# Reading a Helical Patch on SdhE, One Swap at a Time

D54 sits on a helix of the target, an acidic residue with basic R17 close by. Around these charges the surface turns greasy: V55 and P56 in a loop, W63 and M74 on helices, and F16 and Y20 off to one side. A binder here has to satisfy charge and oily surface together.

The target is SdhE from Alphaproteobacteria, a small protein that helps attach the cofactor FAD to succinate dehydrogenase. The binder is a nanobody, numbered straight along its chain. Every structure here is a model's prediction, and every outcome comes from comparing that model's interface scores, not from an experiment.

Target: MNATNALEIRRKRLMFRSAYRGMKELDLVIGAFSQAYVQGFDADALREYEAILDVPDSDLMDWLCGRSPVPAAMDTPTMRLLMNFDYVKTLR

Starting nanobody: QVQLQESGGGLVQPGGSLRLSCAASGSISSFNSMGWYRQAPGKQREQVATILRVGLPLYADSVKGRFTISRDNAKNTVYLQMNSLKPEDTAVYYCNAGKQINPYSVSESWGQGTQVTVSS

The two are predicted to dock like this:
């Protein structure tokens, strides 16, 4: 398996996880975000995105809706792209 | 379903230290996250520290610089080293873990909690 195939497999896996997190509000928002952007992510953005998807649902929802600030450790280009996604901005 | 067992709580004076442990019933190397939440009487539960699968620690502002989360995959255990403890750190501390079990579901597990009391 070459590096290009491995990257595509990772993209598909992360898009699937984006749609099936198990919280209905997050499924809609994160699913839409992934459809808009994940196909264009390079390896760095995919790594940042996987860390976002690993955050517990309640903590992630608190950041997206503005109840808690995004931790400095998660303040990555990919997290900023998510926070500025049109649907996410309407949650605040 | 993963079982979590906390230990290490107790009574300590302000400025003191405690180390909490959370032992999992299975391998933790592929868990999405493990971490600690706390709840004081009459307050909502709040996030304290979380370690993500890639090893990135996340801390609440109130504990940053005083608490350190770490994990030992060989022992299936996550630790919270709590230094410079303050009375406002008094709470029941709960271990939490999230594991992707298939493409459609994440299994979330909670421990039973361990009491930390910081008092003179």
């Amino acid at each position: 398996m070459n590096a290009t195939n491995a990257l595509e497999i990772r993209r598909k896996r992360l898009m699937f996880r984006s749609a099936y997190r198990g919280m209905k509000e997050l499924d809609l928002v994160i699913g839409a975000f992934s459809q808009a952007y994940v196909q264009g992510f390079d390896a760095d953005a995919l790594r940042e995105y996987e860390a976002i998807l690993d955050v517990p649902d309640s903590d992630l929802m608190d950041w997206l809706c503005g109840r808690s600030p995004v931790p400095a450790a998660m303040d990555t280009p990919t997290m900023r792209l998510l926070m500025n996604f049109d649907y996410v901005k309407t949650l605040r | 379903q993963v079982q979590l067992q906390e230990s290490g709580g107790g009574l300590v004076q302000p400025g003191g230290s405690l180390r909490l442990s959370c032992a999992a019933s299975g391998s933790i190397s592929s868990f999405n996250s493990m971490g600690w939440y706390r709840q004081a009487p009459g307050k909502q539960r709040e996030q304290v520290a979380t370690i993500l699968r890639v090893g990135l620690p996340l801390y609440a502002d109130s504990v940053k610089g005083r608490f350190t989360i770490s994990r030992d995959n060989a022992k299936n255990t996550v630790y919270l080293q709590m230094n410079s403890l303050k009375p406002e750190d008094t709470a029941v501390y709960y271990c939490n873990a999230g594991k992707q079990i298939n493409p459609y579901s994440v299994s979330e597990s909670w421990g039973q909690g361990t009491q930390v009391t910081v008092s003179s």

In the starting model, binder residues N32, L52 and R53 met D54, with R53 forming a salt bridge to it. L56 touched A73, L58 lay against W63 and M74, and Y104 sat on F16 and Y20. Each design below was built on the current lead, beginning with this one.

## N32->Y with Y104->M

This design paired N32->Y in CDR1 with Y104->M in CDR3. It scored far below the starting nanobody, which remained the current lead. Before the swaps, N32 rested on target D54 and Y104 on F16 and Y20. Afterwards the model settled on no reliable placement, so the new contacts can't be read. Tyrosine's extra bulk beside D54 may have been the problem, but the two swaps weren't separated.

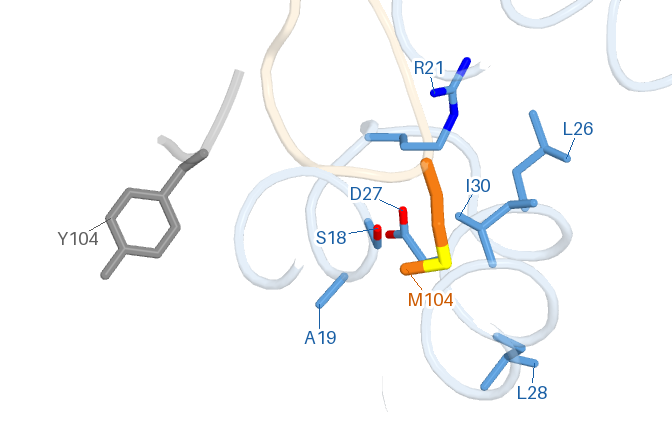
Y104->M laid onto the earlier design's pose, old side chain gray, new one orange, and target residues including R21, L26 and D27 blue. Dashes in these pictures mark polar contacts in a single prediction; the discussion ignores those that don't recur across predictions.

## N32->K, T50->V, L56->V and Y104->M

Four swaps came together here: N32->K in CDR1, T50->V and L56->V in CDR2, and Y104->M in CDR3. The design scored above the current lead, and all four were carried forward. K32 still touched D54 and added a hydrogen bond to its backbone, despite sitting near the like charge of R17. V50 stayed on P56, V56 reached M74 as well as A73, and M104 kept F16 and Y20. Elsewhere, R53 gained a salt bridge with E50, while Y37 lost its contacts with D59. A positive charge beside acidic D54 probably helped, though no single swap can claim the gain.

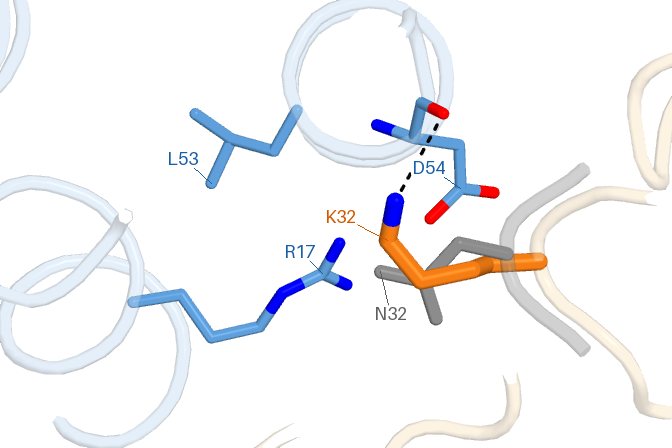
N32->K beside target residues R17, L53 and D54.

## V56->M

The single swap V56->M, in CDR2, was predicted to be very harmful, and V56 stayed. The valine had lain against target residues A73 and M74. With methionine there, the model no longer gave a trustworthy pose. Both side chains are nonpolar, so polarity isn't the issue; methionine's longer chain may simply have fitted poorly.

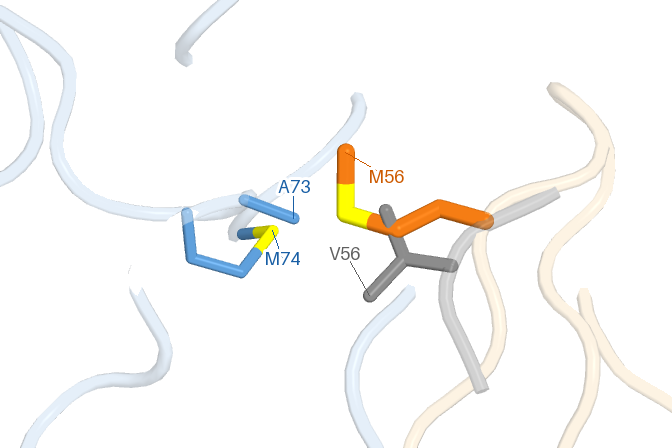
V56->M beside target residues A73 and M74.

## P103->S

P103->S, in CDR3, was predicted to be harmless: it scored level with the current lead, which was kept. P103 had touched R13 and F16 on the target, and its backbone shared a hydrogen bond with the backbone of R17. S103 gave up R13 but held F16 and that backbone bond. K32 also lost its hydrogen bond to the backbone of D54. The surviving contacts probably made up for the smaller side chain.

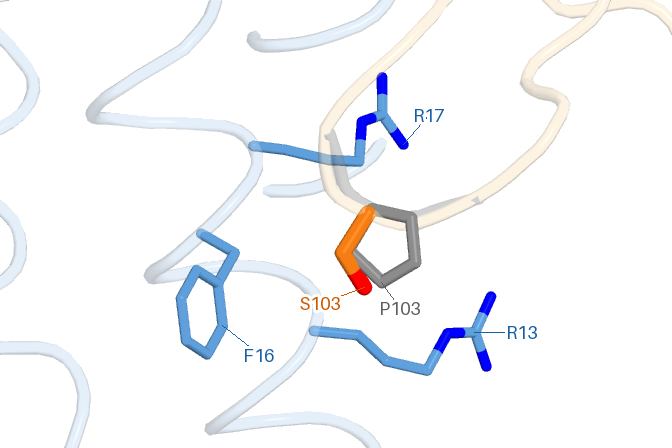
P103->S beside target residues R13, F16 and R17.

## V56->K with M104->F

This design joined V56->K in CDR2 to M104->F in CDR3. Its computed binding went down sharply, and neither swap was kept. V56 had been resting on A73 and M74, and M104 on F16 and Y20. No dependable arrangement emerged for the replacements. A charged lysine is a poor match for nonpolar A73 and M74, which may explain the drop, but the phenylalanine can't be cleared or blamed from this pair.

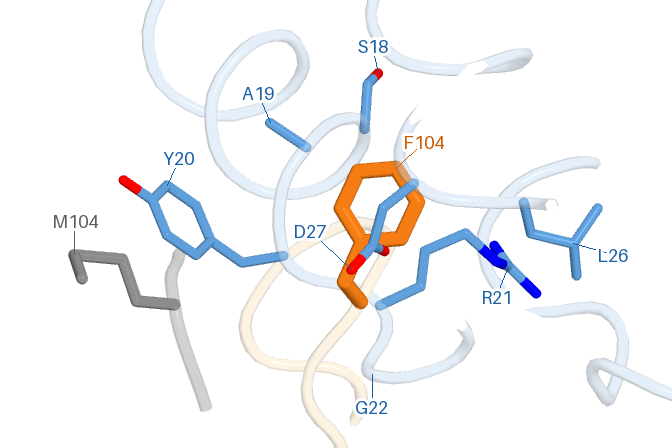
M104->F laid onto the earlier design's pose, near target residues Y20, R21 and L26.

## L52->Q with P103->V

L52->Q in CDR2 and P103->V in CDR3 were tried together. The design landed far below the current lead, which didn't change. L52 had been packed against V55 and M74, while P103 met R13 and F16. With both swapped, the predicted interface was too uncertain to interpret. Placing polar glutamine against nonpolar V55 and M74 is a likely cost, although the valine's share is unknown.

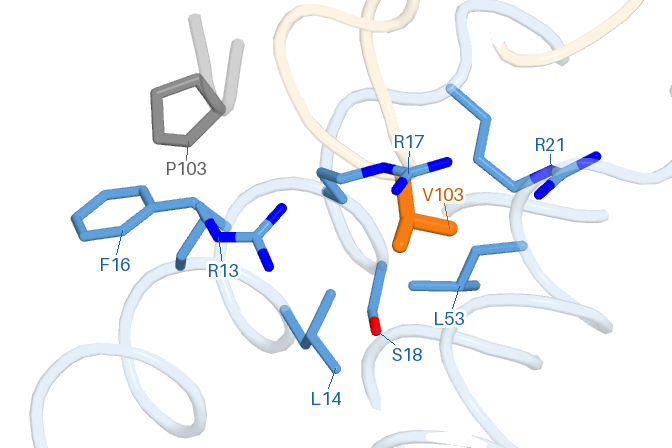
P103->V laid onto the earlier design's pose, near target residues R13, F16 and R17.

## K32->T, S33->R, R53->F and Q100->H

This design changed K32->T and S33->R in CDR1, R53->F in CDR2 and Q100->H in CDR3. It was predicted to be very harmful, so all four original residues stayed. In the lead, K32 touched D54, R53 held salt bridges with E50 and D54, and Q100 hydrogen-bonded to R17; S33 had only a glancing contact with D54. The model found no firm pose for the new set. Uncharged phenylalanine can't form R53's salt bridges, a plausible cause among several.

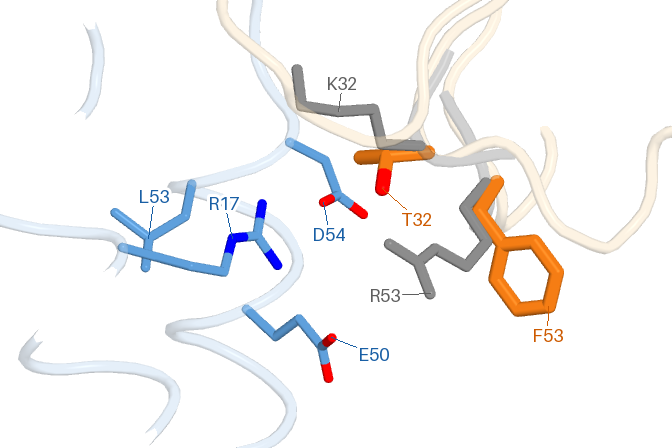
K32->T and R53->F laid onto the earlier design's pose, near target residues R17, E50 and D54.

## S33->T, R53->I, L58->V and P103->R

Here S33->T in CDR1, R53->I and L58->V in CDR2, and P103->R in CDR3 were combined. Computed binding fell a long way, and the lead stood. The R53 salt bridges to E50 and D54 were at stake again, along with L58's packing on D59 and W63 and P103's on R13 and F16. None of the new contacts could be assigned with confidence. Isoleucine, like phenylalanine before it, lacks arginine's charge, but this mixture doesn't isolate that loss.

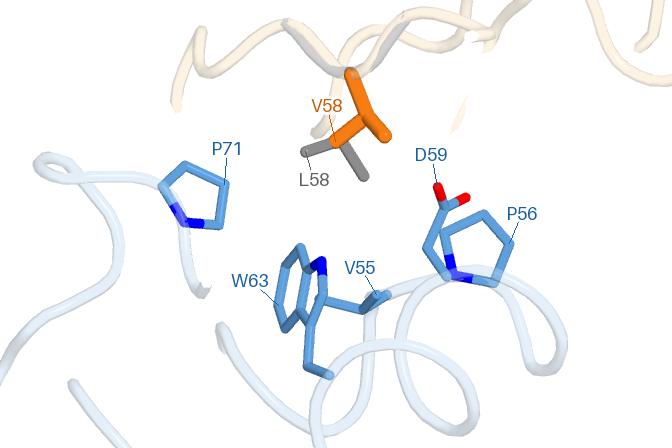
L58->V laid onto the earlier design's pose, near target residues V55, D59 and W63.

## L58->F

L58->F, alone in CDR2, scored far below the current lead and wasn't kept. L58 had nestled against D59 and W63 on a target helix. Once phenylalanine replaced it, the model lost its grip on a clear pose. An aromatic ring next to W63 might sound attractive, but the ring is bulkier than leucine's side chain and may not have fitted.

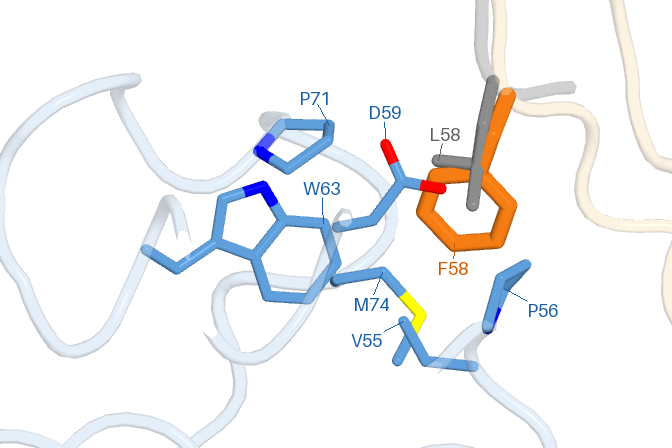
L58->F beside target residues D59, W63 and M74.

## L52->M

L52->M, also a lone CDR2 swap, was predicted to be very harmful. Leucine stayed in the lead, where it lay on V55 and M74. The methionine version gave no readable interface. Both residues are nonpolar and similar in size, so the listed contacts don't explain such a large fall; methionine's more flexible chain is only a possible factor.

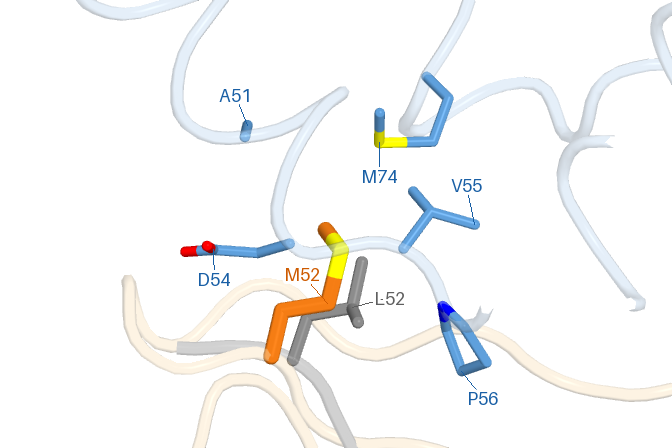
L52->M beside target residues D54, V55 and M74.

## V54->G

V54->G, in CDR2, sent computed binding far down, and V54 was retained. Its side chain had touched target residue A51. Glycine has no side chain to replace that contact, and the model could no longer place the interface reliably. Glycine also makes a loop more flexible, which may have added to the loss.

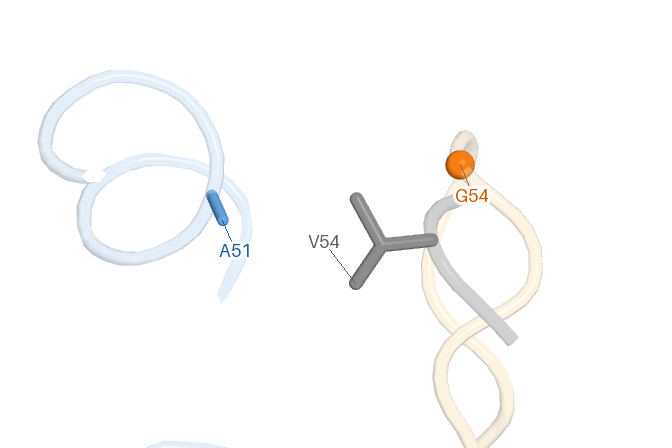
V54->G beside target residue A51.

## G98->R

G98->R, in CDR3, scored above the current lead and was carried forward. G98 had no steady contact with the target. R98 formed a hydrogen bond to the backbone of D54 and rested on P56. K32 shifted at the same time, trading its hydrogen bond to the backbone of D54 for one to the backbone of L53. With just one swap made, the predicted gain belongs to R98, probably because its long, polar side chain reached a surface that glycine couldn't.

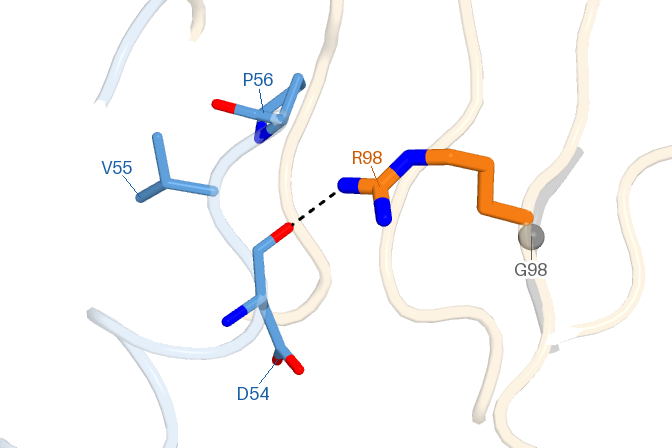
G98->R beside target residues D54, V55 and P56.

## L58->I

L58->I, in CDR2, was predicted to be harmless, scoring about even with the current lead; L58 was kept. Leucine had packed on D59 and W63, and isoleucine did the same. The two side chains have the same atoms in a different branching pattern, so a near-neutral result is unsurprising.

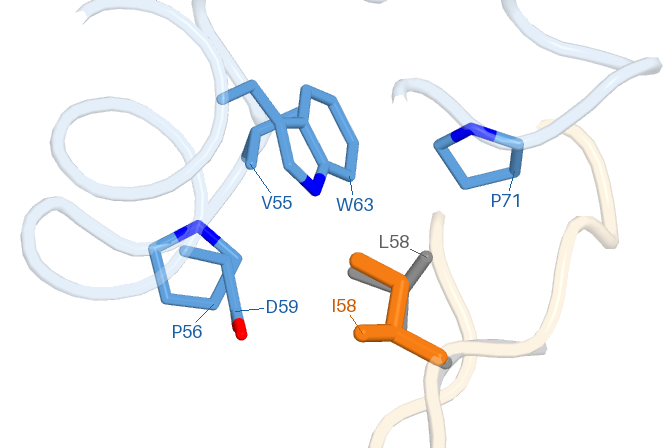
L58->I beside target residues V55, D59 and W63.

## L52->I with K99->R

This design combined L52->I in CDR2 with K99->R in CDR3. It was predicted to be helpful, and both swaps joined the lead. I52 kept V55 and M74 and added D54. Position 99 had no steady target contact before or after. Elsewhere, Q47 gained a hydrogen bond to S58, and R53 packed on D54 as well as pairing with it. The contacts point towards I52, whose different branching may suit the spot better, but K99->R wasn't tested apart from it.

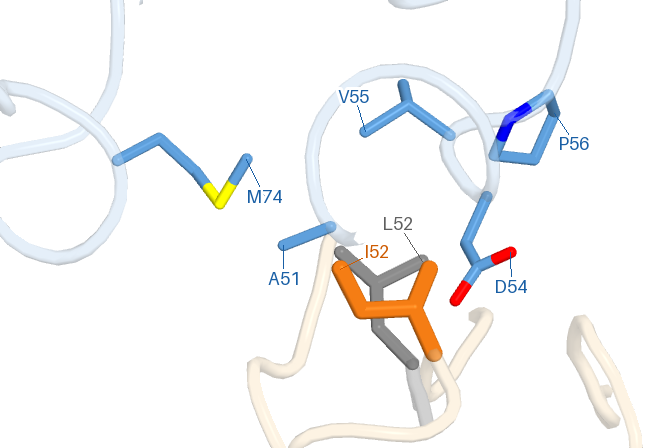
L52->I beside target residues D54, V55 and M74.

## K32->N with R98->L

K32->N in CDR1 and R98->L in CDR3 were made together. The design scored far below the current lead, so K32 and R98 remained. K32 had been touching D54, near the like charges of R17 and R21, while R98 by now only grazed P56. The model offered no solid pose for the pair. Two positive charges were lost near D54, which may matter, yet the starting nanobody had N32 and a readable interface. The contacts leave this result partly unexplained.

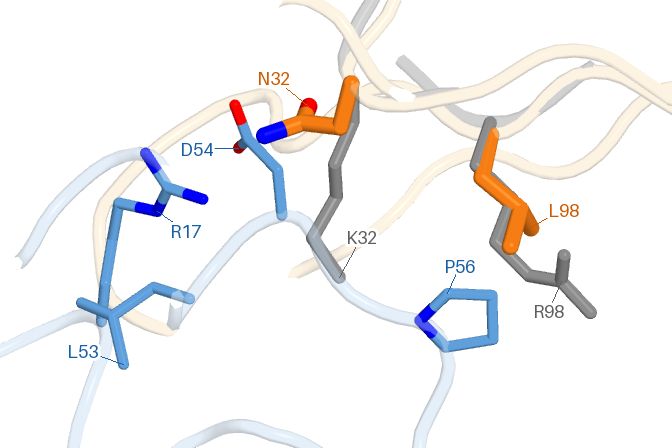
K32->N and R98->L laid onto the earlier design's pose, near target residues R17, D54 and P56.

## S33->N, R53->Y, V56->L and L58->F

Four swaps were combined: S33->N in CDR1, with R53->Y, V56->L and L58->F in CDR2. The design was predicted to be very harmful, and none was kept. R53 had paired with E50 and D54, V56 had covered A73 and M74, and L58 had sat on D59 and W63. Their replacements had no reliable placement. L58->F had already done great predicted harm by itself, so its bulk may account for much of this fall, though the others could have contributed.

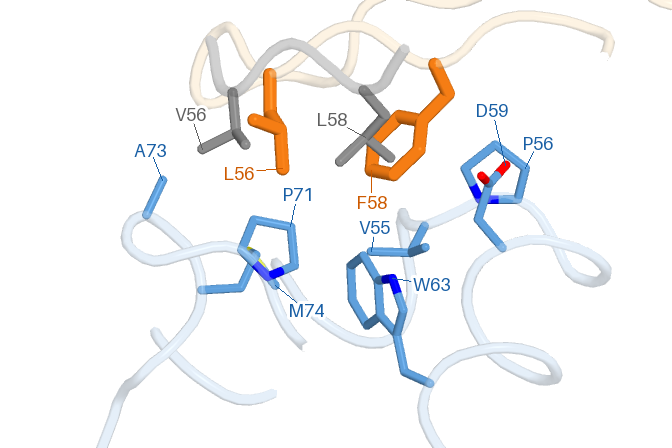
V56->L and L58->F beside target residues W63, A73 and M74.

## I52->L with M104->D

This design returned position 52 to leucine (I52->L) and put an acid in CDR3 (M104->D). It scored below the current lead, a plain drop rather than a collapse, and the lead was unchanged. L52 kept V55 and M74 but lost D54. D104 still touched F16 and Y20. Q47 lost its hydrogen bond to S58, and P103 lost R13. A charged aspartate is less suited than methionine to the aromatic rings of F16 and Y20, a likely cost that can't be separated from the change at 52.

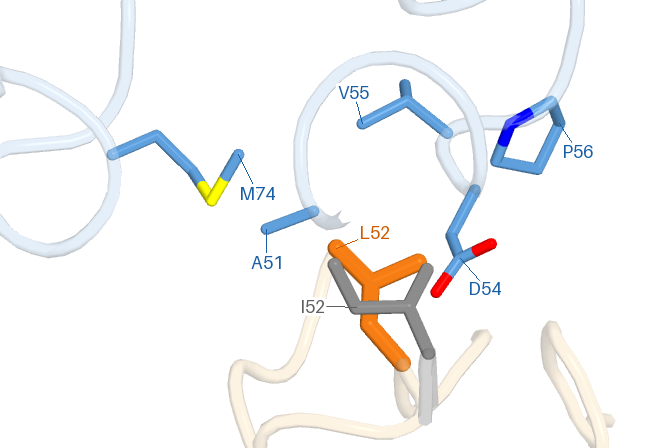
I52->L beside target residues D54, V55 and M74.

## Where the lead ended up

The best design overall was the one that gained L52->I and K99->R. Relative to the start it carries N32->K, T50->V, L52->I, L56->V, G98->R, K99->R and Y104->M, and its predicted score is far higher.

Final nanobody: QVQLQESGGGLVQPGGSLRLSCAASGSISSFKSMGWYRQAPGKQREQVAVIIRVGVPLYADSVKGRFTISRDNAKNTVYLQMNSLKPEDTAVYYCNARRQINPMSVSESWGQGTQVTVSS

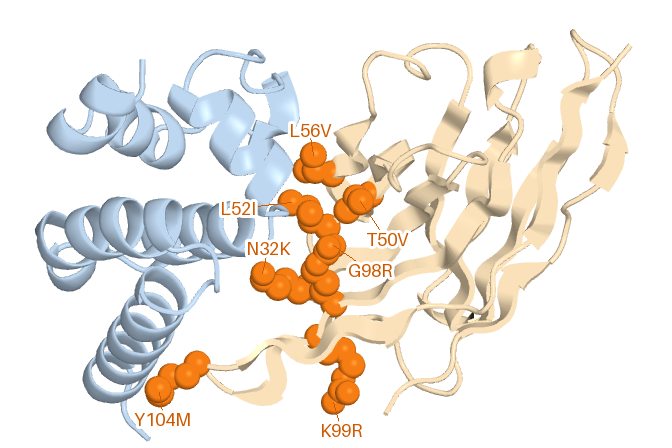
The whole final complex, target pale blue and binder pale orange, with the side chains that differ from the start as orange spheres.

## What this target wants from a binder

The predictions favor a positive charge facing E50 and D54. R53 supplies it through salt bridges, and every design that replaced R53 fell far, though always alongside other swaps. Lysine at 32 fits the same pattern. R98 helped on its own, even if its contact later faded.

CDR2 should bring compact, nonpolar side chains. Isoleucine looks best at 52, against D54, V55 and M74, with leucine workable and methionine strongly disfavored. Valine suits 56, against A73 and M74; methionine failed there alone. At 58, leucine or isoleucine fits D59 and W63, while phenylalanine should be avoided. V54 should not become glycine, and V50 sits well on P56.

In CDR3, methionine at 104 suits F16 and Y20, and the starting tyrosine also made those contacts; aspartate is suspect. Position 103 tolerates proline or serine. Q100 and Q47 are worth keeping for their hydrogen bonds, to R17 and to S58 and D59, though Q100 was changed only in a group and Q47 never was.